A binder for the EIIA type-1 domain of the Bacillus subtilis beta-glucoside-specific PTS component EIIBCA has to deal with two kinds of surface at once. Its strands expose nonpolar side chains beside a histidine, while the neighbouring loops and a short helix carry several carboxylates and a lysine. Covering the former releases water favourably, but covering the latter is costly unless polar partners replace that water.

Target sequence: DGVFSAGVMGKGFAIEPEEGEVVSPVRGSVTTIFKTKHAIGITSDQGAEILIHIGLDTVKLEGQWFTAHIKEGDKVAPGDPLVSFDLEQIKAAGYDVITPVIVTN

Starting antibody Fv: VH: EVQLVQSGAEVKKPGSSVKVSCKASGGSFRKYITSWVRQAPGQGLEWMGGIRLTFGAINYAQKFQGRVTITADESTSTAYMELSSLRSEDTAVYYCAREILEKYGGAKSWGQGTLVTVSS VL: NFMLTQPHSVSESPGKTVTISCTRSSGYIILYDVYWYQQRPGSAPTTVIYRSNKRLSGVPDRFSGSIDSSSNSASLTISGLKTEDEADYYCQSIDEELIADVFGGGTKLTVL

In silico complex, binder last:
């Protein structure tokens, strides 16, 4: 579990994780898992397109310290694990772990 | 504080290659990205590529793919950028920059620049 | 795969405030750190703002950075302008698809 802090970002919010796991906020299907596993796209059952982006600029880590638990096409429910990451190593490498959750449509 | 010292200015003929060095002092050479950025006379900054040894990661700007080679020597804390098939429009100041991780994220500390002049 | 658009030039009088914009043409600027660099004539760039709104050590507090998600832009604001602030200013953010740094075109600040 993580401790969340959220900011208003138009159609979305941000999470500050305390633990290295991101879970689905909605019931829907996984539409995208980035090759580097730092970002996940979900389409909710209501048609909302949601992007979850773990950290800022974390694509530069080239997938190091990220483990996906889902693949494209998987169905998910609220609370289902999506991606685990090594929070301490990512922070030690100099990256923020704040996680924007954006409605893209 | 990290200091970056680059090799000296070079004058080159079209069709040749240039290899610019960038020696870092202080900090951990392995943990950060060394980037190469150039600036033609009167122009803006243009990213060429970067290298990080920890992950074996090398990334090049699409414009320079096939002409640029970025390498590093951990034992001497020195990064290199080699640009081949030089043309007059490659005349520029070439900078190395180190992203200062751990404390400043991807903020860059810049070398002094190396002028490469390509003239026929 | 995107552009960062800056005004070509801005000018303002000493003591006043100027804001230099940096608009990302696609994607969401809030997903990525934005960096601001100052370059005086004949000199290498220096970092003034990192992680979108943090000042590098030694940078005066009259420099500030911000993000506006609704316009998909970043801004560098310089209050209490001094003649030594006359320089070129560049924003920078990452292209996630190419794992490549992208610089804005640069803004020449003139202090009249």
């Amino acid at each position: 579990d993580g401790v969340f802090s959220a900011g208003v970002m138009g159609k979305g919010f941000a999470i500050e994780p305390e633990e290295g796991e991101v879970v689905s906020p909605v019931r829907g299907s996984v539409t995208t898992i980035f090759k580097t596993k730092h970002a996940i796209g979900i389409t909710s059952d209501q048609g909302a397109e949601i992007l979850i982006h773990i950290g800022l600029d974390t694509v530069k880590l080239e997938g190091q310290w990220f483990t996906a638990h889902i693949k494209e096409g998987d169905k998910v429910a609220p609370g289902d694990p999506l991606v685990s990451f090594d929070l301490e190593q990512i922070k030690a490498a100099g990256y923020d772990v704040i996680t924007p959750v954006i409605v893209t449509n | 504080e990290v200091q970056l010292v680059q090799s000296g200015a070079e004058v080159k003929k079209p069709g040749s290659s240039v290899k610019v060095s960038c020696k870092a002092s202080g900090g951990s050479f392995r943990k950060y990205i060394t980037s190469w950025v150039r600036q033609a006379p009167g122009q803006g900054l243009e990213w060429m590529g970067g290298i990080r040894l920890t992950f074996g990661a090398i990334n090049y700007a699409q414009k320079f793919q096939g002409r640029v080679t970025i390498t590093a020597d951990e034992s001497t804390s020195t990064a290199y950028m080699e640009l081949s098939s030089l043309r007059s429009e490659d005349t520029a100041v070439y900078y190395c920059a180190r992203e200062i991780l751990e404390k400043y994220g991807g903020a860059k500390s810049w070398g002094q620049g190396t002028l490469v002049t390509v003239s026929s | 795969n995107f552009m960062l658009t800056q005004p070509h030039s801005v000018s303002e009088s000493p003591g006043k405030t100027v804001t230099i914009s940096c608009t990302r043409s696609s994607g969401y600027i809030i997903l990525y750190d934005v960096y601001w660099y100052q370059q005086r004539p004949g000199s290498a760039p220096t970092t003034v703002i990192y992680r979108s709104n943090k000042r590098l050590s030694g940078v005066p507090d009259r420099f500030s950075g911000s993000i506006d998600s609704s316009s998909n832009s970043a801004s560098l604001t310089i209050s209490g302008l001094k003649t030594e602030d006359e320089a070129d200013y560049y924003c920078q953010s990452i292209d996630e698809e190419l794992i490549a740094d992208v610089f804005g075109g640069g803004t020449k600040l003139t202090v009249l």

Binder residues carry H: or L: for the heavy or light chain, target residues have no prefix, and numbering is sequential along each chain. All structures and binding outcomes here are computational estimates, and none has been measured.

The first design, L:Tyr28→Asn + L:Asp33→Arg + L:Ile94→Leu, scores level with the start and is not kept. L:Asp33 lies close to the like charges of Asp57 and Asp96, whereas arginine forms a salt bridge with Asp96. L:Leu94 adds contact with Asp57, but L:Asn28 gives up most of the tyrosine's packing against Ile102 and Thr104, so gains and losses may cancel.

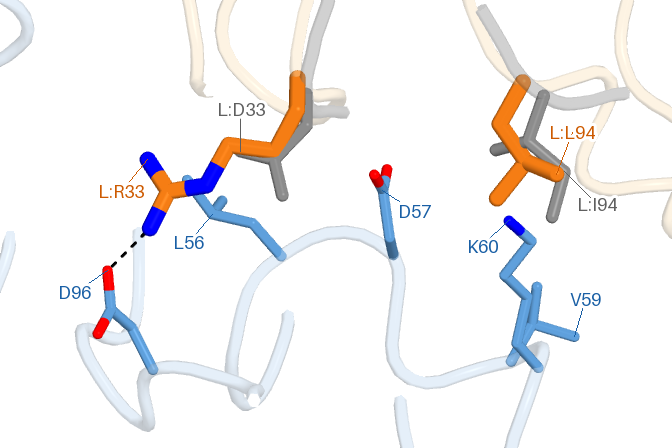
L:Asp33→Arg and L:Ile94→Leu near Asp57, Lys60 and Asp96, with old side chains gray, new ones orange and target residues blue. Dashes in these pictures mark polar contacts in a single prediction; a bond that most other predictions lack is treated as absent in the text.

L:Glu96→Asp also makes no appreciable difference, and the start remains the best design so far. The shorter carboxylate in CDR-L3 still hydrogen-bonds to His38 and His53 and rests against Val59, which probably explains the tolerance.

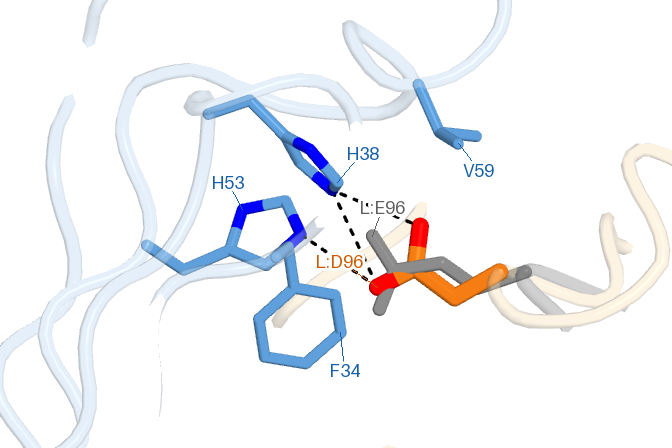
L:Glu96→Asp beside Phe34, His38, His53 and Val59.

With H:Glu102→Trp, the modelled interface deteriorates. Like the glutamate, the indole only grazes the region of Ala92 and Gly94, so its bulk buries little. Elsewhere, H:Phe55 loses contact with Leu61 and Trp65, which may account for the cost.

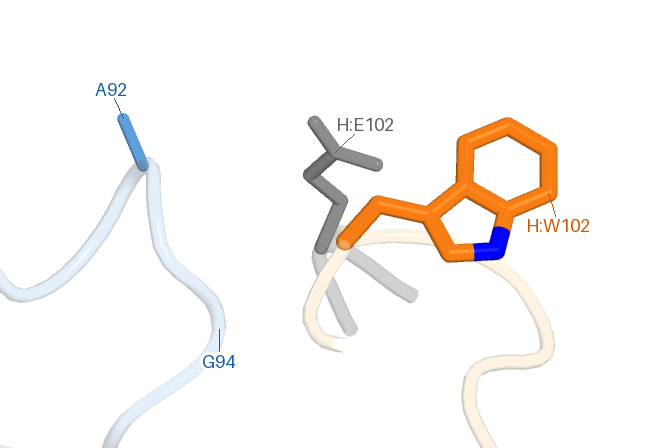
H:Glu102→Trp near Ala92 and Gly94.

H:Leu101→Ser brings a predicted gain and is carried forward. The CDR-H3 leucine lies against Ala93, while serine makes no lasting contact. L:Glu96 gains contact with Phe34, but the salt bridges from H:Glu99 and L:Asp101 to Lys60 disappear, so the contacts do not readily explain the gain.

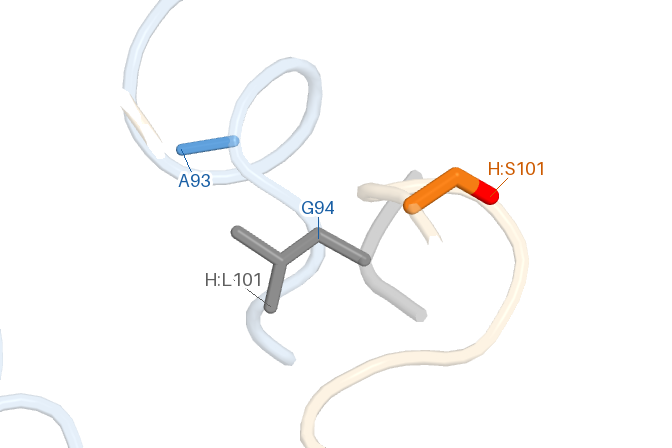
H:Leu101→Ser near Ala93 and Gly94.

H:Ser101→Lys + L:Ile94→Leu + L:Ile99→Lys scores above that design and replaces it. L:Lys99 keeps the isoleucine's contact with Val59 and adds a salt bridge to Glu62, a combination suited to a hydrocarbon chain ending in a charge. L:Leu94 touches Asp57 as well as Lys60, and H:Lys101 only brushes Gly94. The salt bridge is a plausible contributor, but credit cannot be divided among the three substitutions.

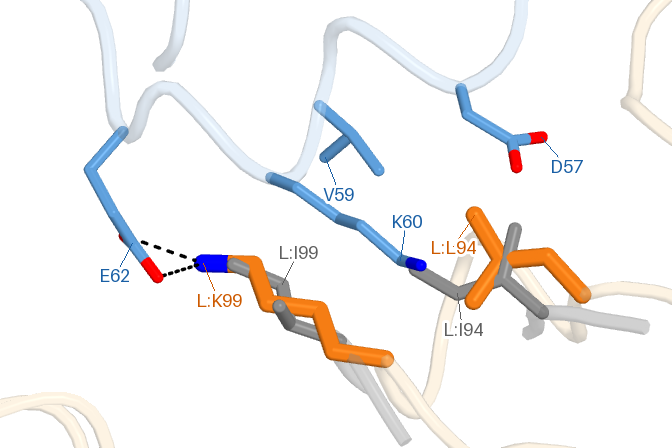
L:Ile94→Leu and L:Ile99→Lys with Asp57, Val59, Lys60 and Glu62.

L:Tyr28→Phe leaves the prediction essentially unchanged, so tyrosine stays. Either ring in CDR-L1 covers Ile102 and Thr104, suggesting that the hydroxyl contributes little.

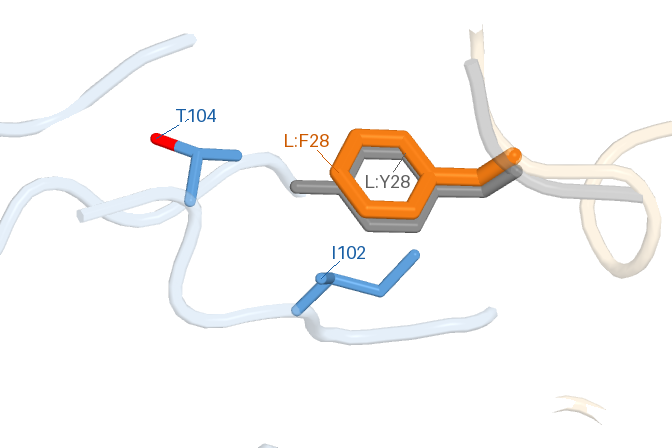
L:Tyr28→Phe against Ile102 and Thr104.

L:Tyr28→Met + L:Leu31→Trp gives a large predicted loss. The model no longer places the antibody reliably, so new contacts cannot be read. L:Leu31 normally nestles against His53, Pro100 and Ile102, where an indole may be too large, although the methionine could share the blame.

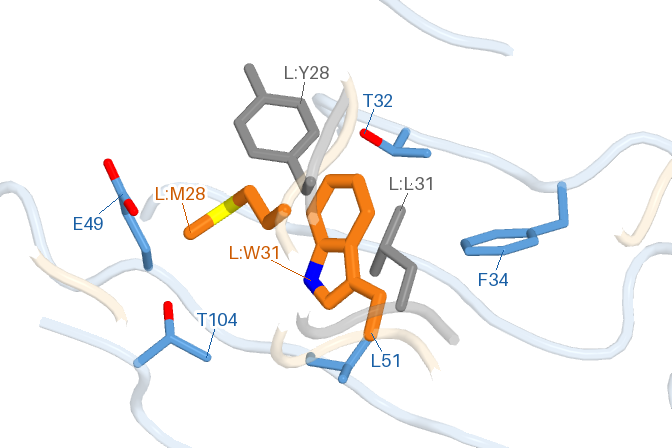
L:Leu31→Trp and L:Tyr28→Met, with the old binder laid onto the new pose, near Thr32, Phe34, Glu49, Leu51 and Thr104.

L:Glu96→Asp, now made in the best design so far, scores far below it. Aspartate still touches Val59, but this time the hydrogen bonds to His38 and His53 are lost. Being one methylene shorter, it apparently reaches the histidines in some backgrounds only, so earlier tolerance of a substitution is no guarantee.

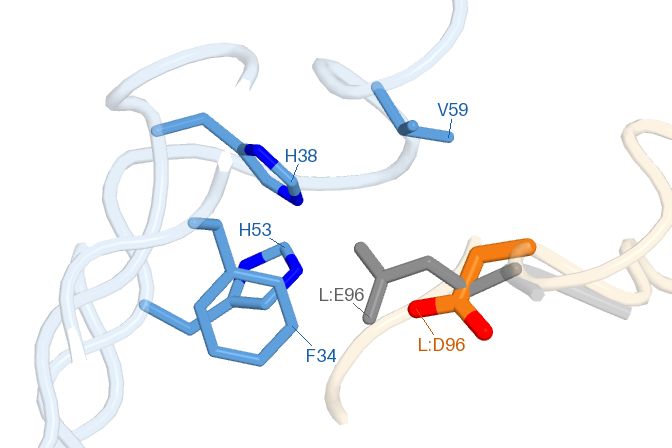
L:Glu96→Asp with Phe34, His38, His53 and Val59.

For L:Tyr28→His + L:Leu31→Tyr + L:Asp33→Tyr, the modelled interface deteriorates sharply, and no dependable binding geometry emerges. The original CDR-L1 residues span the surface from Ile102 to Asp57. Two added rings may crowd that fit, but their effects cannot be separated from the histidine's.

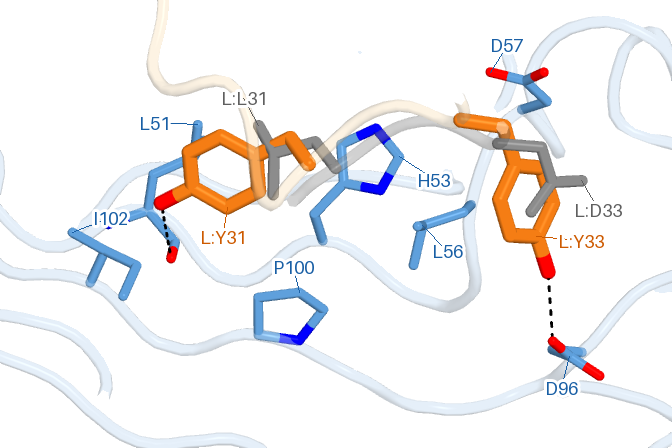
L:Leu31→Tyr and L:Asp33→Tyr near His53, Asp57, Asp96, Pro100 and Ile102.

H:Arg52→Glu + H:Glu102→Leu + L:Ile30→Met scores far below the best design so far. The charge reversal in CDR-H2 removes a hydrogen bond to Tyr95, and H:Leu102 scarcely reaches the target. L:Met30 keeps Ile102 but exchanges Met9 for Val8 and Pro100. Placing a carboxylate near an acidic surface is one possible cause of the loss.

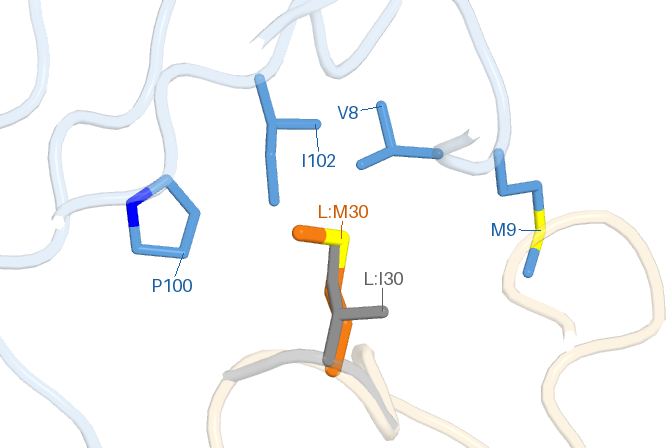
L:Ile30→Met among Val8, Met9, Pro100 and Ile102.

H:Phe55→Ser + L:Leu94→Asn + L:Glu96→Met produces a large predicted loss, and the antibody shifts on the target. Methionine cannot reproduce the carboxylate's hydrogen bonds to the histidines and lies against Phe34 instead. H:Ser55 hydrogen-bonds to Glu62 but forfeits the ring's contact with Leu61 and Gln64, while L:Asn94 loses Asp57. Any of these changes could contribute.

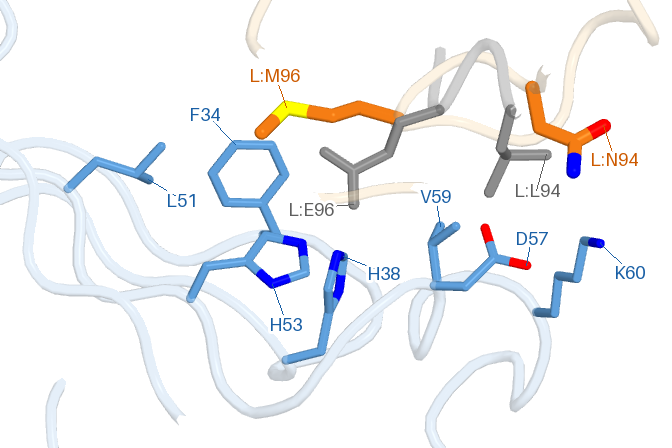
L:Glu96→Met and L:Leu94→Asn with Phe34, His38, His53, Asp57 and Lys60.

With H:Phe55→His + H:Gly106→Tyr + L:Arg51→Gln, the modelled interface deteriorates. Each new side chain makes a hydrogen bond to the target backbone: H:His55 at Leu61, H:Tyr106 at Ala93 and L:Gln51 at Gly94. However, the salt bridge from L:Arg51 to Asp96 is gone. New hydrogen bonds largely replace ones made to water, and here they may not repay what is lost.

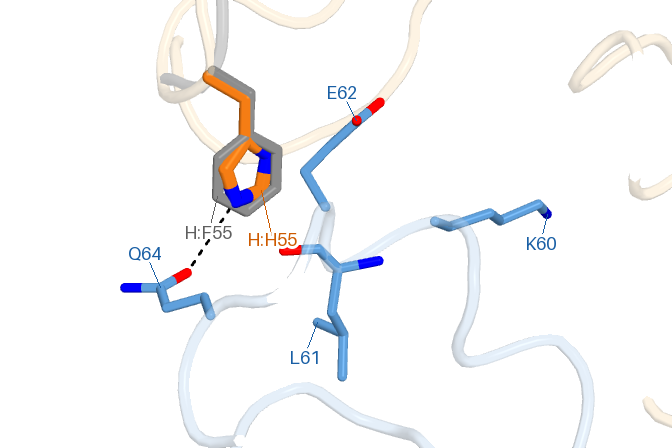
H:Phe55→His beside Lys60, Leu61, Glu62 and Gln64.

H:Phe55→Tyr + L:Tyr28→Leu scores below the best design so far. H:Tyr55 retains the ring's packing and adds a hydrogen bond to Gln64. In the light chain, L:Leu28 fails to reach Thr104 and L:Leu31 loses Ile102. Thinner coverage of that patch could be responsible, though a cost from the new hydroxyl is not excluded.

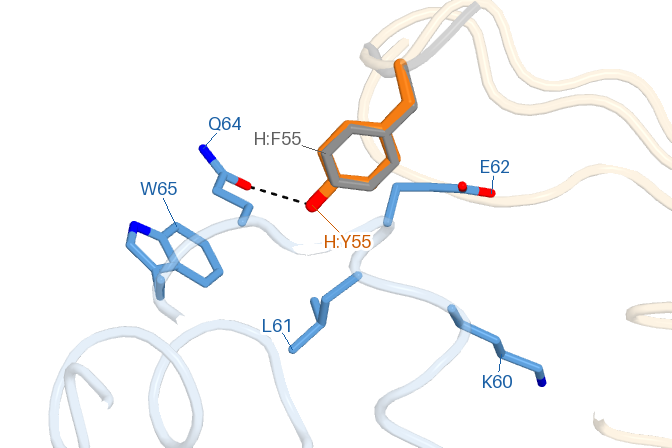
H:Phe55→Tyr with Leu61, Glu62, Gln64 and Trp65.

L:Asp101→Trp causes a large predicted loss and leaves the antibody's placement uncertain. The aspartate only skims Lys60, so its direct contact explains little. A bulky indole may instead disturb CDR-L3 or its fit against the heavy chain.

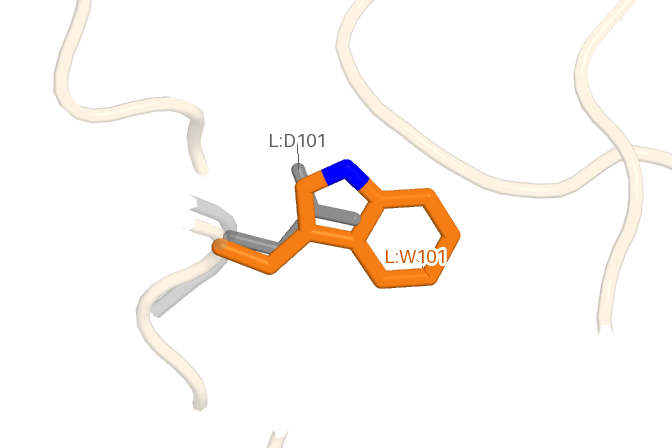
L:Asp101→Trp, with the old binder laid onto the new pose and no target residue close enough to draw.

L:Tyr32→Asn scores slightly below the best design so far. The ring lightly touches His53, Leu56 and Asp57, whereas asparagine hydrogen-bonds to Asp57. L:Glu96 also comes near Asp57, and that repulsion may offset the new bond.

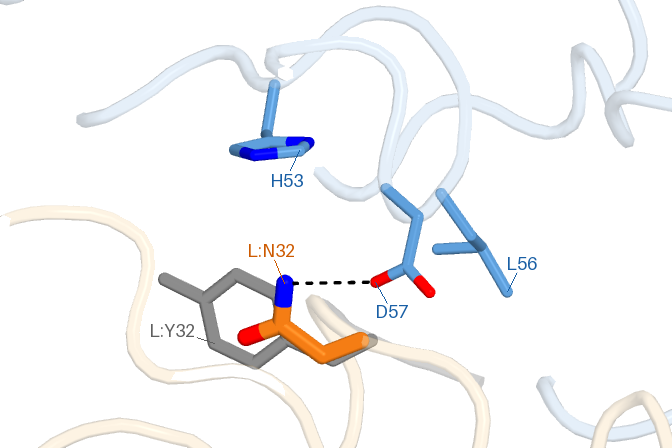
L:Tyr32→Asn near His53, Leu56 and Asp57.

Under L:Tyr28→Ser + L:Asp33→Arg + L:Leu94→Glu, the modelled interface deteriorates severely, with no trustworthy arrangement of the complex. Serine removes the ring over Ile102, and glutamate puts a negative charge where leucine touches Asp57. L:Arg33 is tolerated in the first design, which points tentatively to its companions here.

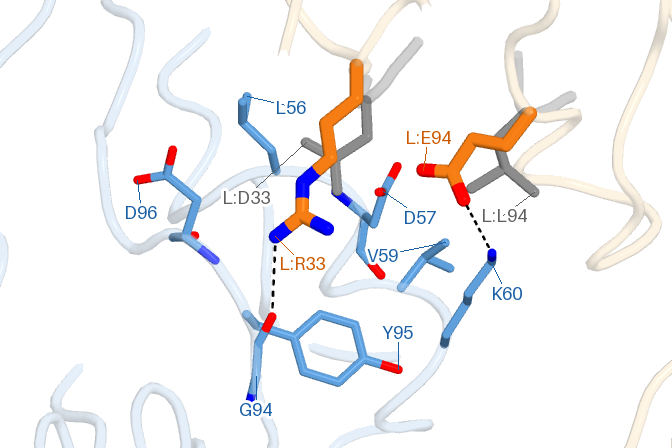
L:Asp33→Arg and L:Leu94→Glu with Asp57, Val59, Lys60 and Asp96.

L:Lys99→Phe is a predicted loss. The ring settles against Lys60 and Glu62, but gives up the contact with Val59 and the salt bridge to Glu62. The bridge between L:Arg51 and Asp96 also lapses. Charge pairing seems more useful here than extra nonpolar area.

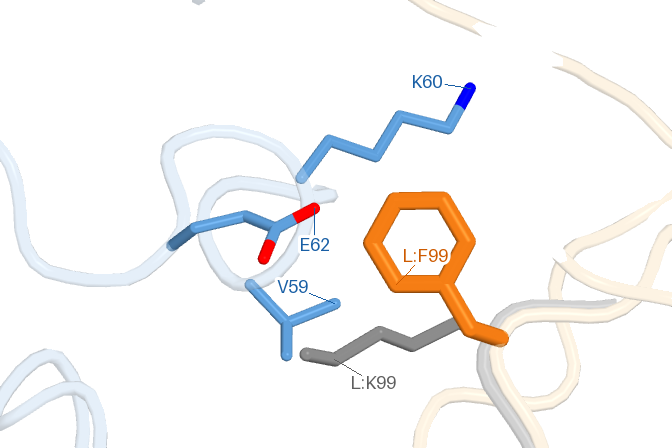
L:Lys99→Phe beside Val59, Lys60 and Glu62.

With H:Lys101→Arg + L:Asp33→Asn, the modelled interface improves, and both substitutions are carried forward. Asparagine preserves the aspartate's shape and backbone hydrogen bond to Asp57, removes the like charge near Asp57 and Asp96, and adds a side-chain hydrogen bond to Asp57. H:Arg101 has no persistent target contact, although its neighbour H:Glu102 now rests on Ala92 and Ala93.

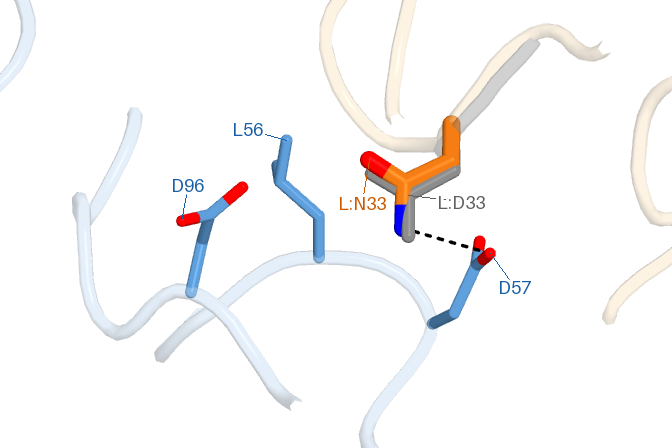
L:Asp33→Asn with Leu56, Asp57 and Asp96.

The reversion H:Arg101→Lys scores about the same, so arginine stays. Neither side chain holds a contact with the target. Because this design keeps L:Asn33 with the earlier lysine, it identifies the asparagine as the main source of the preceding predicted gain.

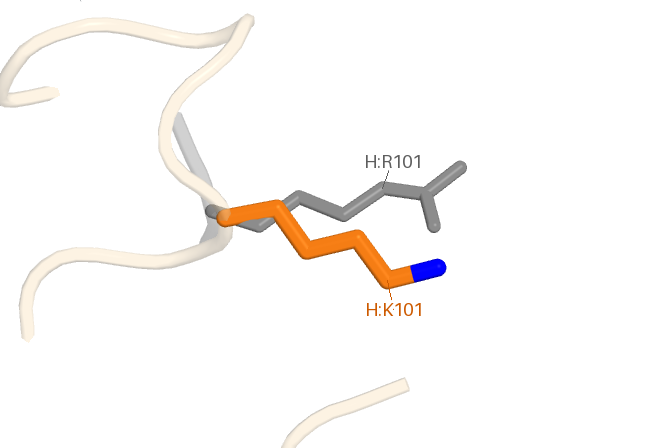
H:Arg101→Lys, with no target residue close enough to draw.

The best design overall carries H:Leu101→Arg + L:Asp33→Asn + L:Ile94→Leu + L:Ile99→Lys. It scores far above the start, and its interface is predicted with confidence.

Final sequence: VH: EVQLVQSGAEVKKPGSSVKVSCKASGGSFRKYITSWVRQAPGQGLEWMGGIRLTFGAINYAQKFQGRVTITADESTSTAYMELSSLRSEDTAVYYCAREIREKYGGAKSWGQGTLVTVSS VL: NFMLTQPHSVSESPGKTVTISCTRSSGYIILYNVYWYQQRPGSAPTTVIYRSNKRLSGVPDRFSGSIDSSSNSASLTISGLKTEDEADYYCQSLDEELKADVFGGGTKLTVL

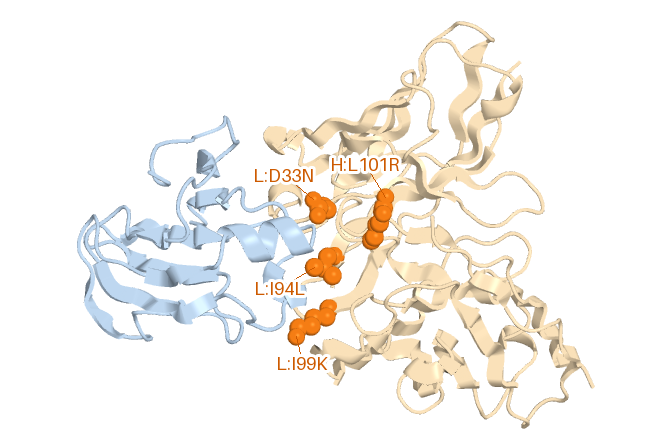
The whole final complex, with the target pale blue, the binder pale orange and side chains that differ from the start as orange spheres.

Against this target, the predictions favor a light chain that answers each polar group in turn. L:Glu96 has the length to reach His38 and His53, neutral L:Asn33 hydrogen-bonds to Asp57, and L:Lys99 and L:Arg51 pair with Glu62 and Asp96. Around Ile102, they favor aliphatic L:Ile30 and L:Leu31, with tyrosine or phenylalanine serving equally at L:28. L:Leu94 covers Asp57 and Lys60, while the heavy chain supplies H:Phe55 against Leu61 and H:Arg52 as a partner for Tyr95. H:101 needs no direct contact and accepts either lysine or arginine.

The predictions argue against shortening L:Glu96, trading L:Lys99 for phenylalanine, or placing tryptophan at L:101 or H:102. They also disfavor carboxylates next to Asp57 and, on the weaker evidence of combined substitutions, large rings at L:31. An added hydrogen bond is a poor reason to give up existing packing or a salt bridge.